Side-chain changes in an antibody Fv against a cupin domain

The target is a cupin domain from Pseudomonadota: MASYKHEVTTASSDVWQKLVTPEGEPAGFRMRGTLPTDPDGVELLMEHWDAGMTEPPHSHPGDDMTIVVEGRMAVQYYKRDANGKLQADGEPFVLEQGEVGYNKAGRIHDARYLADCKLAFVHSGPFGFTEES

The starting Fv, with heavy (HC) and light (LC) chains each numbered sequentially, is: VH: QVQLVQSGAEVKKPGASVKVSCKASGYIFTRSYMHWVRQAPGQGLEWMGWIDLGLGETNYTQMFQGRVTMTRDTSISTAYMEVSRLRSDDTAVYYCARPNDQSGYRNAMDVWGKGTTVTVSS VL: QSALTQPPSASGSPGQSVTISCTGTSSDVGNEKRLSWYQQHPGKAPKLMIYEGSKRPSGVPDRFSGSKSGNTASLTVSGLQAEDEADYYCSSIEKNMVVVFGGGTKLTVL

Co-folded model of the target and the binder:
Amino acid sequence: MASYKHEVTTASSDVWQKLVTPEGEPAGFRMRGTLPTDPDGVELLMEHWDAGMTEPPHSHPGDDMTIVVEGRMAVQYYKRDANGKLQADGEPFVLEQGEVGYNKAGRIHDARYLADCKLAFVHSGPFGFTEES
Amino acid sequence: QVQLVQSGAEVKKPGASVKVSCKASGYIFTRSYMHWVRQAPGQGLEWMGWIDLGLGETNYTQMFQGRVTMTRDTSISTAYMEVSRLRSDDTAVYYCARPNDQSGYRNAMDVWGKGTTVTVSS
Amino acid sequence: QSALTQPPSASGSPGQSVTISCTGTSSDVGNEKRLSWYQQHPGKAPKLMIYEGSKRPSGVPDRFSGSKSGNTASLTVSGLQAEDEADYYCSSIEKNMVVVFGGGTKLTVL
């Protein structure tokens, strides 16, 4: 899977002005990524999600960290039962502004955006997205 | 398959309260919202609010603020909507509806209950 | 107040095409991903016909189509059939996560 390629050299407020909606993604989602400087390094995605947007249950190939710069979002974890069917794994929880979520590689989760959200998303290695069903 | 089963028709007097239930099946209840929409006789659809079924958080239209309470019981996958201080103009069919899991915004309501008729008469 | 404006009625003969409009703002109808259309027969619950401005749920025939131009969305029913006689509502989610329905359009098949 191709990652978004952009090098961010400063942490300035205009980084949020340069976000774009990737092809095939909904208009209420915008982002800007960086290349890892090392194949085993990290990939940073700066993201904006409109309030009311949701993601389907999915997983990432590396560990990830979501930092809520602005807004609030909810996360639901999932597990598969003996038949391979998705089931909720515990209660959903909220990340408030300034809070950080951490997911181990392969952990199935979704997200829903309870306000307009600005996120810094940090992924170990190249970013990937596997929709789980 | 996804189903929403609502409680039966209610007849109430002005000043009373009504609590309508909506039992969900066939999907993961706690990741979703439940919308409540009413329709007075001969009138259009009127959105009342939603409840986040996992978190229990609510958002009500201004008209119903202070008179409506939306709750849920996750152990039985059931949402509830209660209207207090009923008036004759609250006579309507009350629907629960869940958002389409295929859209990015959770407002496209693809499964609806059959509706609960609430009649408020003196 | 954010309102979605629909004509109160529309009509057509069997086999014709009819278009129902829904006018809103750049922040609701202008973002088609926020927009849905519902069909409602008398005494029945509404049925989702179009979501995200132009997508059809499974089981909705392709003679129902959605489009937009600027802040006006359109539902077009082609090959009009008697069972298409119903009320049609557009709906959108506003930035404050409030859902709004249009006033509805009664479609009569002549």
């Amino acid at each position: 899977m191709a990652s978004y390629k952009h090098e961010v050299t400063t942490a300035s407020s205009d980084v949020w002005q340069k976000l774009v909606t990737p092809e095939g993604e909904p208009a209420g989602f915008r982002m800007r990524g960086t290349l890892p400087t090392d194949p085993d390094g990290v990939e940073l995605l700066m993201e904006h999600w409109d309030a009311g947007m949701t993601e389907p249950p999915h997983s990432h190939p590396g560990d990830d960290m979501t930092i809520v710069v602005e807004g609030r979002m909810a996360v639901q974890y999932y597990k598969r039962d003996a038949n391979g069917k998705l089931q909720a794994d515990g209660e959903p929880f909220v990340l408030e502004q300034g809070e950080v979520g951490y997911n181990k590689a392969g952990r199935i989760h979704d997200a829903r955006y309870l306000a307009d959200c600005k996120l810094a998303f940090v992924h170990s290695g190249p970013f990937g997205f596997t929709e789980e069903s | 398959q996804v189903q929403l089963v609502q409680s039966g028709a209610e007849v109430k007097k002005p000043g009373a309260s009504v609590k309508v239930s909506c039992k969900a099946s066939g999907y993961i209840f706690t990741r979703s919202y439940m919308h409540w929409v009413r329709q007075a006789p001969g009138q259009g659809l009127e959105w009342m609010g939603w409840i986040d079924l996992g978190l229990g958080e609510t958002n009500y239209t201004q008209m119903f603020q202070g008179r409506v309470t939306m709750t849920r019981d996750t152990s039985i996958s059931t949402a509830y909507m209660e209207v207090s201080r009923l008036r004759s103009d609250d006579t309507a069919v009350y629907y629960c509806a869940r958002p389409n899991d295929q859209s990015g915004y959770r407002n496209a309501m693809d499964v609806w209950g059959k509706g609960t008729t609430v009649t408020v008469s003196s | 107040q954010s309102a979605l404006t629909q004509p109160p009625s529309a009509s057509g003969s069997p086999g014709q095409s009819v278009t129902i409009s829904c006018t809103g703002t750049s922040s609701d109808v202008g973002n088609e991903k926020r927009l849905s259309w519902y069909q409602q027969h008398p005494g029945k619950a509404p049925k989702l016909m179009i979501y995200e401005g132009s997508k059809r749920p499974s089981g909705v025939p392709d003679r129902f189509s959605g489009s937009k131009s600027g802040n006006t969305a359109s539902l077009t029913v082609s090959g009009l059939q008697a069972e298409d006689e119903a009320d049609y509502y557009c709906s959108s989610i506003e930035k404050n996560m409030v859902v709004v329905f249009g006033g509805g359009t009664k479609l009569t098949v002549l």

All structures and binding outcomes here come from computer prediction, with nothing measured in the lab.

1. HC G54T is predicted to hurt binding badly compared with the starting design, our first reference. This CDR-H2 glycine only grazes target E91, P92 and R112, and the threonine mutant cannot be placed reliably on the target. A branched side chain may not fit here, or the loop may need a backbone shape that glycine adopts most easily.

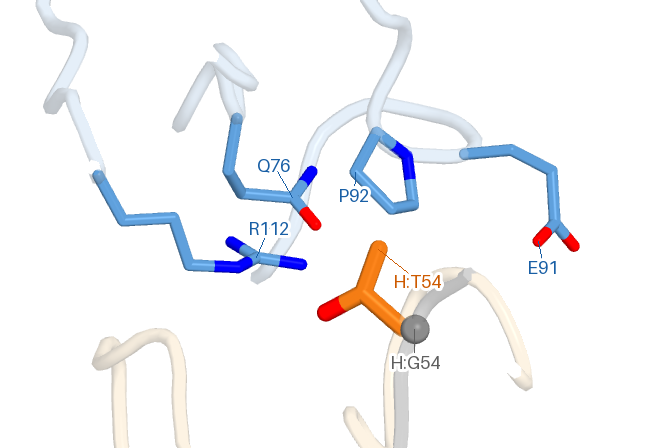
HC G54T overlaid on the reference pose, with the old residue in gray, the new one in orange and target Q76, E91, P92 and R112 in blue. Here and below, any dashes link polar atoms that lie close in one sampled model; the text goes by what most predictions agree on, which may be fewer bonds.

2. Built into the reference, HC E57Y greatly loosens predicted binding. The CDR-H2 glutamate forms a salt bridge with target R72, which a neutral tyrosine cannot keep. The mutant's pose is uncertain, so the missing charge is a likely cause, but the added bulk could matter too.

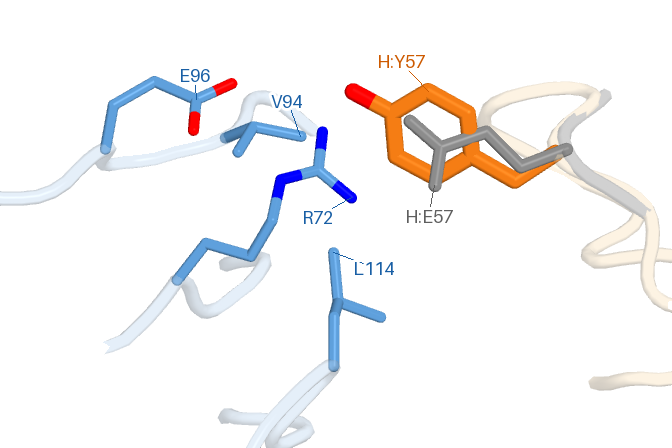
HC E57Y overlaid on the reference pose, near target R72, V94, E96 and L114.

3. With HC R31L, the Fv is expected to bind worse. In CDR-H1, the arginine lies against target P57 and Y78, hydrogen bonds to that tyrosine and pairs with target D110. No dependable pose emerges for the mutant, but leucine is shorter and can make neither polar interaction, which may explain the drop.

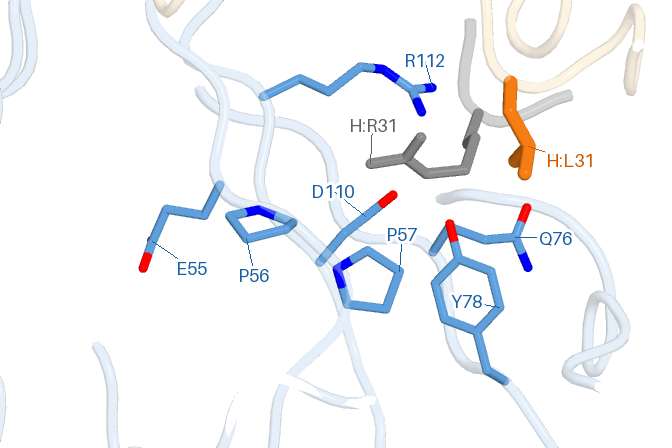
HC R31L with target P57, Y78, D110 and R112.

4. HC G54D falls far below the reference in predicted binding. Where glycine lightly brushes target E91, P92 and R112, aspartate leaves the binding geometry unresolved. An acid might seem a good partner for the target arginine, but there is also a glutamate nearby, and the trouble may simply be the loss of glycine, as with threonine.

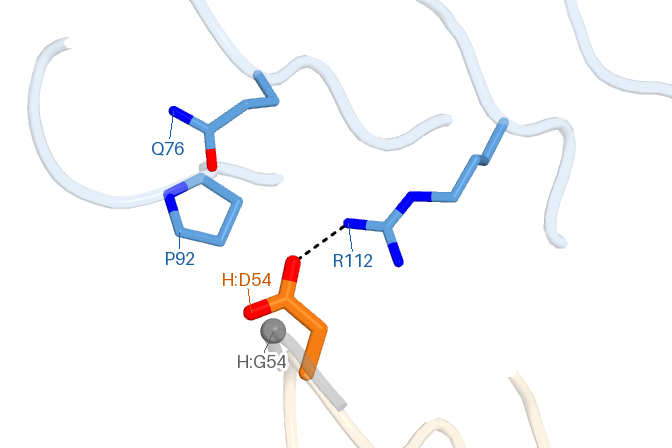
HC G54D with target Q76, P92 and R112.

5. HC T30F does heavy damage to modelled binding. This CDR-H1 threonine hydrogen bonds to target Q76 and, through its backbone, to target R112. Phenylalanine removes the hydroxyl and brings a large ring to a polar spot. Crowding is plausible, though the mutant's placement is too uncertain to confirm it.

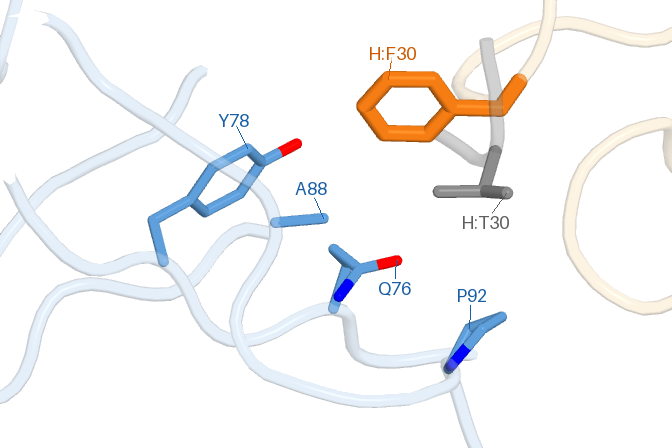
HC T30F with target Q76, Y78, A88 and P92.

6. Introducing LC R34Q sharply weakens predicted binding. The CDR-L1 arginine makes a salt bridge with target D50, and the mutant has no trustworthy pose. Glutamine can still donate hydrogen bonds, so the result suggests that polarity is not enough without arginine's charge or reach.

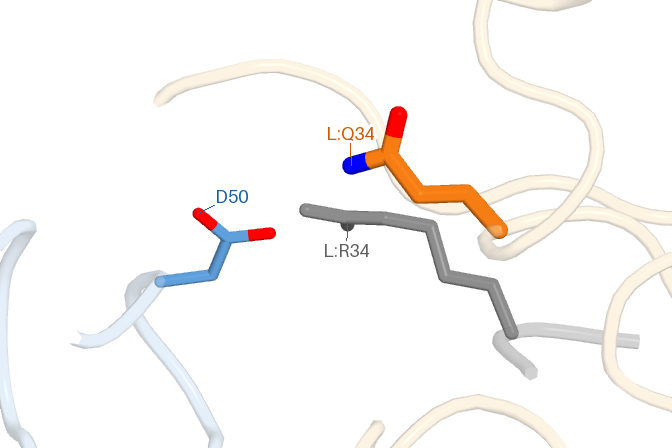
LC R34Q with target D50.

7. If HC Y105A is made, the Fv is predicted to bind much worse. The CDR-H3 tyrosine hydrogen bonds to target D50 and rests against target M53. Alanine gives no convincing bound arrangement, and because it removes ring and hydroxyl together, this mutant alone cannot tell us which matters.

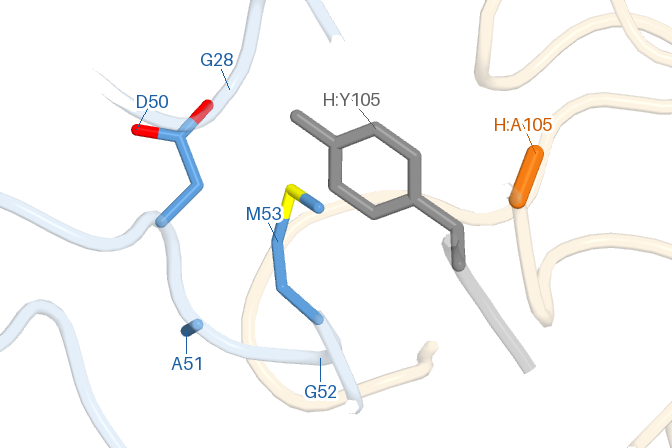
HC Y105A overlaid on the reference pose, near target D50, G52 and M53.

8. The prediction puts HC R31W far below the reference. Tryptophan offers a broad surface that could in principle replace arginine's packing against target P57 and Y78, but it is rigid and cannot form the salt bridge to target D110. Its actual contacts are unclear. Taken with leucine, it suggests that this site prefers a long, flexible, positive side chain.

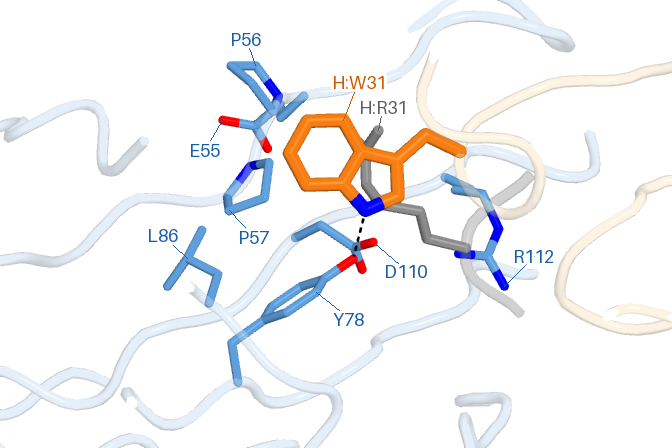
HC R31W with target P57, Y78, L86 and D110.

9. HC Y105F helps predicted binding and becomes the new reference. The hydrogen bond to target D50 goes, while the ring keeps its contact with target M53 and now also packs against D50 and G52. Read alongside the alanine mutant, this points to the ring as the useful part. The hydroxyl may cost more to strip of water than its hydrogen bond repays.

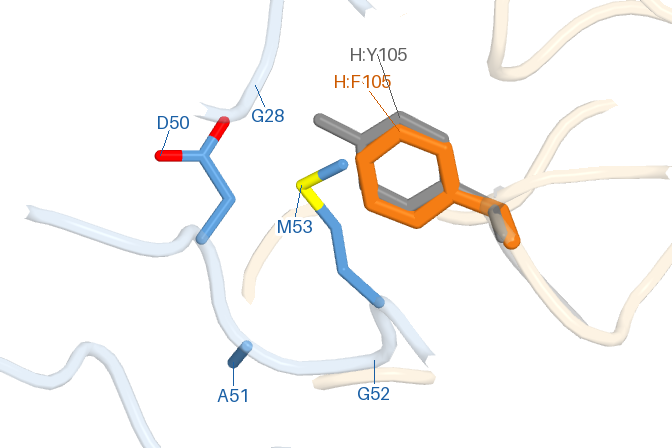
HC Y105F with target G28, D50, A51, G52 and M53.

10. Added to this reference, HC G54S greatly loosens modelled binding. Serine does more locally than glycine, touching target P92 and hydrogen bonding to target R112. Its neighbors lose out, however: HC T30 gives up its backbone bond to target R112, HC R31 a hydrogen bond to the backbone of target E55, and HC L55 its packing against target L114. Even a small side chain seems to disturb the surrounding fit.

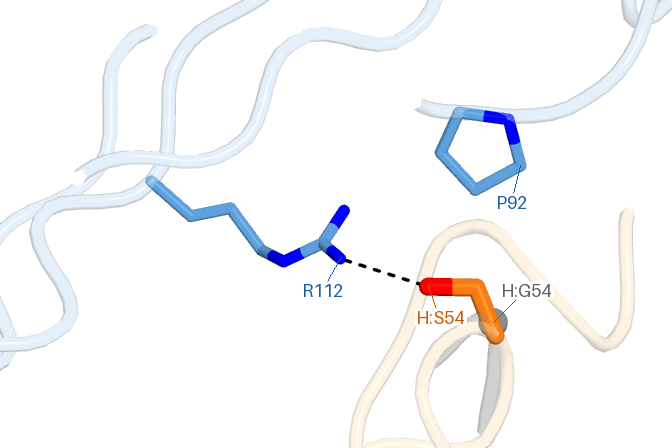
HC G54S with target P92 and R112.

11. With HC S103A, the Fv is expected to bind about equally well, and the reference keeps serine. Either residue at this CDR-H3 position makes only glancing contact with target T54, so the hydroxyl appears to contribute little.

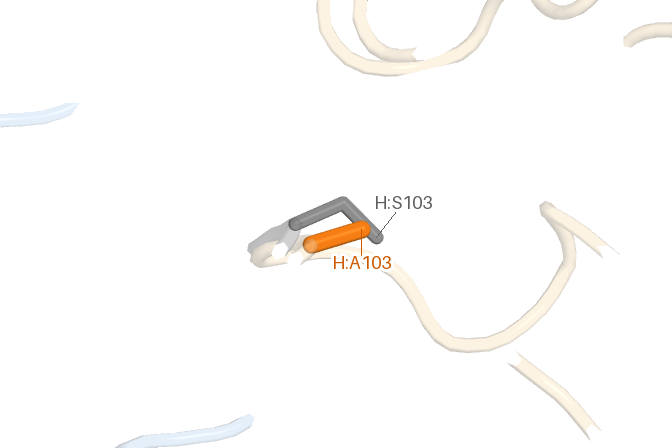
HC S103A, with no target residue close enough to be drawn.

12. HC G104L comes out above the reference in predicted binding and is carried forward. The CDR-H3 glycine uses its backbone to hydrogen bond with target T54. Leucine preserves that bonding and adds packing against target M53, which apparently outweighs the loss of the bond from HC R31 to the backbone of target E55. Unlike HC G54, this glycine seems to have usable space beside it.

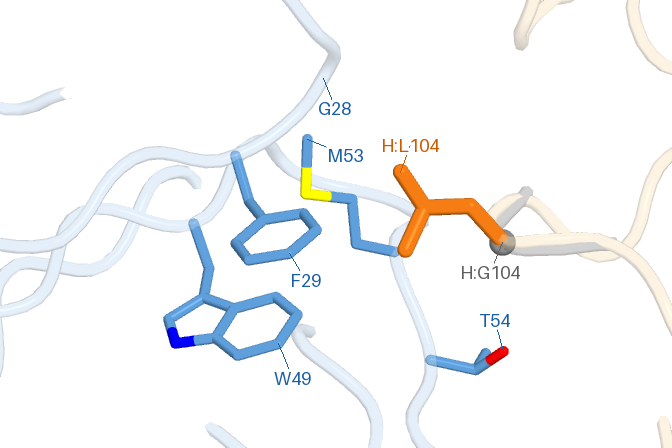
HC G104L with target F29, W49, M53 and T54.

13. HC R106F improves computed binding and joins HC G104L and Y105F in the reference. The arginine touches and hydrogen bonds to target T54. Phenylalanine instead lies against target G52, and the two backbones hydrogen bond. A glycine leaves the target strand exposed, so a flat ring can plausibly settle there and draw CDR-H3 into backbone pairing.

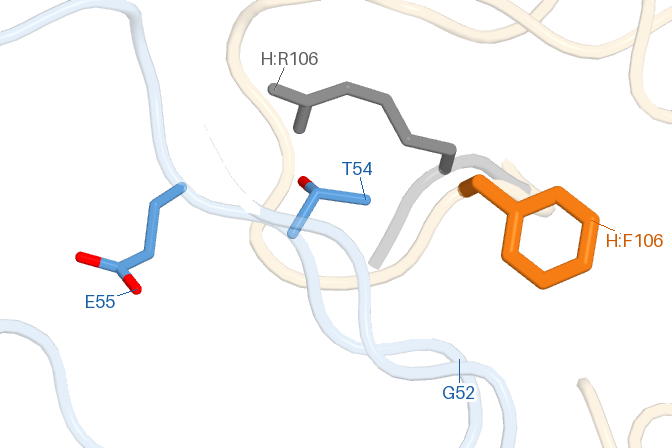
HC R106F with target G52, T54 and E55.

14. Placed in the reference, HC L104H leaves predicted binding about the same, so leucine stays. Histidine trades packing against target M53 for contact with target P26. It keeps the backbone-to-backbone bond with target T54 but loses the other hydrogen bond to that residue. The position appears to accept different packing partners while the backbones stay paired.

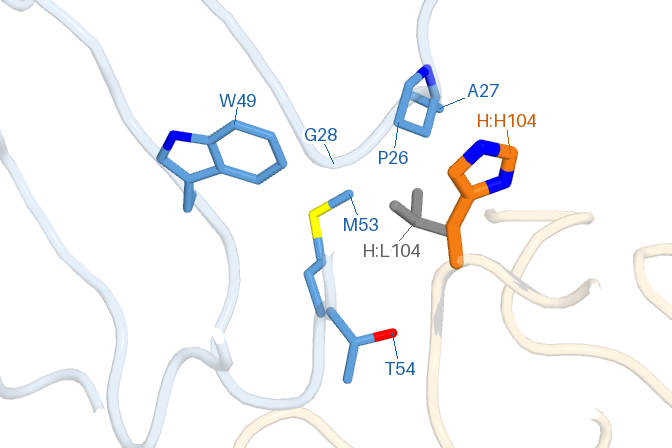
HC L104H with target P26, W49, M53 and T54.

15. If LC M97L is made, the Fv is predicted to bind about as well, and the change is not kept. The CDR-L3 methionine covers target A51, G52 and L114, whereas the shorter leucine reaches only A51 and G52. HC T30 also loses its backbone bond to target R112. Neither loss shows in the outcome, so a hydrophobic side chain over target A51 and G52 may be enough.

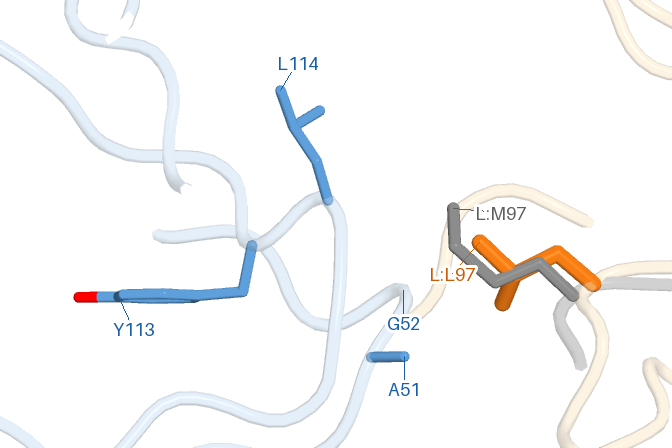
LC M97L with target A51, G52, Y113 and L114.

16. HC F106N lands far below the reference in modelled binding. Asparagine retains the backbone bond with target G52 but loses the packing against it. The backbone pairing alone therefore seems insufficient. Both phenylalanine and the original arginine offer a sizeable surface to lay on the target, which a short amide lacks.

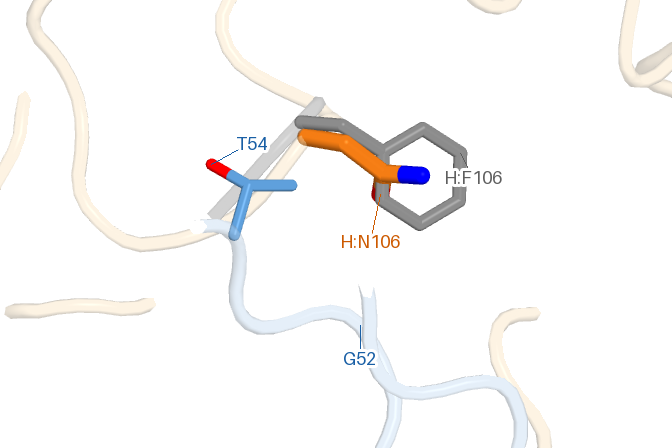
HC F106N with target G52 and T54.

17. HC D52H neither helps nor hurts predicted binding appreciably, and aspartate stays. This CDR-H2 position exchanges its salt bridge with target R112 for packing against target P92. Nearby, HC R31 gains contact with target Q76 and HC L55 with target F93. On the other hand, HC R31 now sits close to the like charge of target R112, and HC T30 loses its backbone bond to that arginine. The gains and losses may roughly cancel.

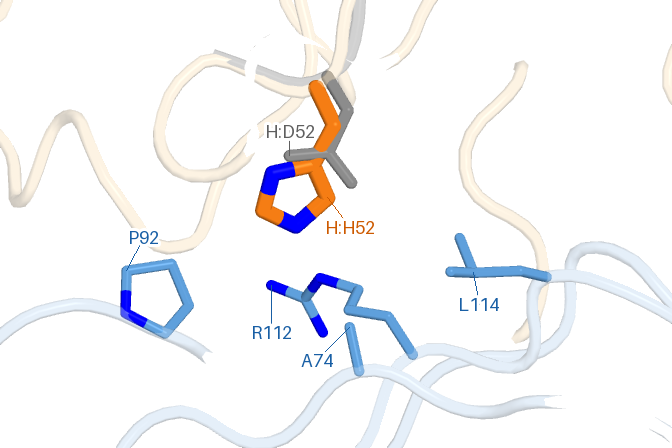
HC D52H with target A74, P92, R112 and L114.

The best design overall carries HC G104L, Y105F and R106F, has a confidently modelled interface and is predicted to bind far better than the start: VH: QVQLVQSGAEVKKPGASVKVSCKASGYIFTRSYMHWVRQAPGQGLEWMGWIDLGLGETNYTQMFQGRVTMTRDTSISTAYMEVSRLRSDDTAVYYCARPNDQSLFFNAMDVWGKGTTVTVSS VL: QSALTQPPSASGSPGQSVTISCTGTSSDVGNEKRLSWYQQHPGKAPKLMIYEGSKRPSGVPDRFSGSKSGNTASLTVSGLQAEDEADYYCSSIEKNMVVVFGGGTKLTVL

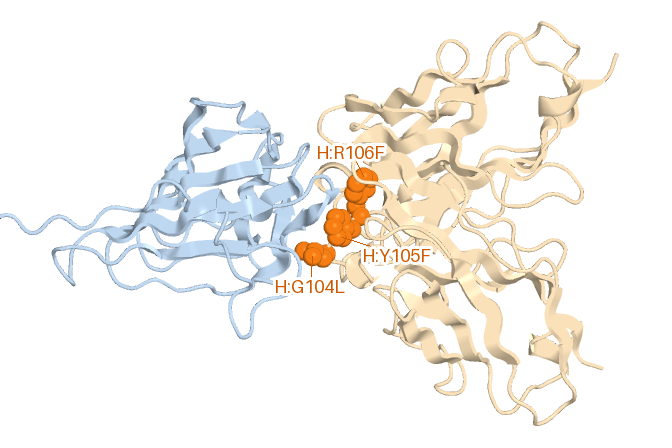
The final complex, with the target in pale blue, the Fv in pale orange and the side chains changed by HC G104L, Y105F and R106F as orange spheres.

The predictions favor a CDR-H3 that pairs its backbone with target G52 and T54 and covers that strand with large, mostly nonpolar side chains. That means leucine or histidine at HC 104 and phenylalanine at both HC 105 and 106. Beside them, methionine or leucine at LC 97 covers target A51 and G52, while HC 103 takes serine or alanine equally well.

Around this patch, they favor charge matching, with HC E57 facing target R72 and LC R34 facing target D50. The salt bridge from HC D52 to target R112 is more negotiable, since histidine does about as well. In CDR-H1, HC T30 and R31 are the best of the residues tried, although the final model retains only the threonine's backbone bond to target R112 and the arginine's packing against target P57 and Y78. Further packing comes from HC I28 on target Y78, L86 and Q87, HC Y33 on target R112, HC L55 on target P92 and V94, and LC K33 on target A27, but no mutant tests these positions.

The changes to avoid, by these predictions, are replacing HC G54, putting bulky hydrophobes at HC 30 or 31, removing the charge at HC 57 or LC 34, and swapping the rings at HC 105 or 106 for small side chains.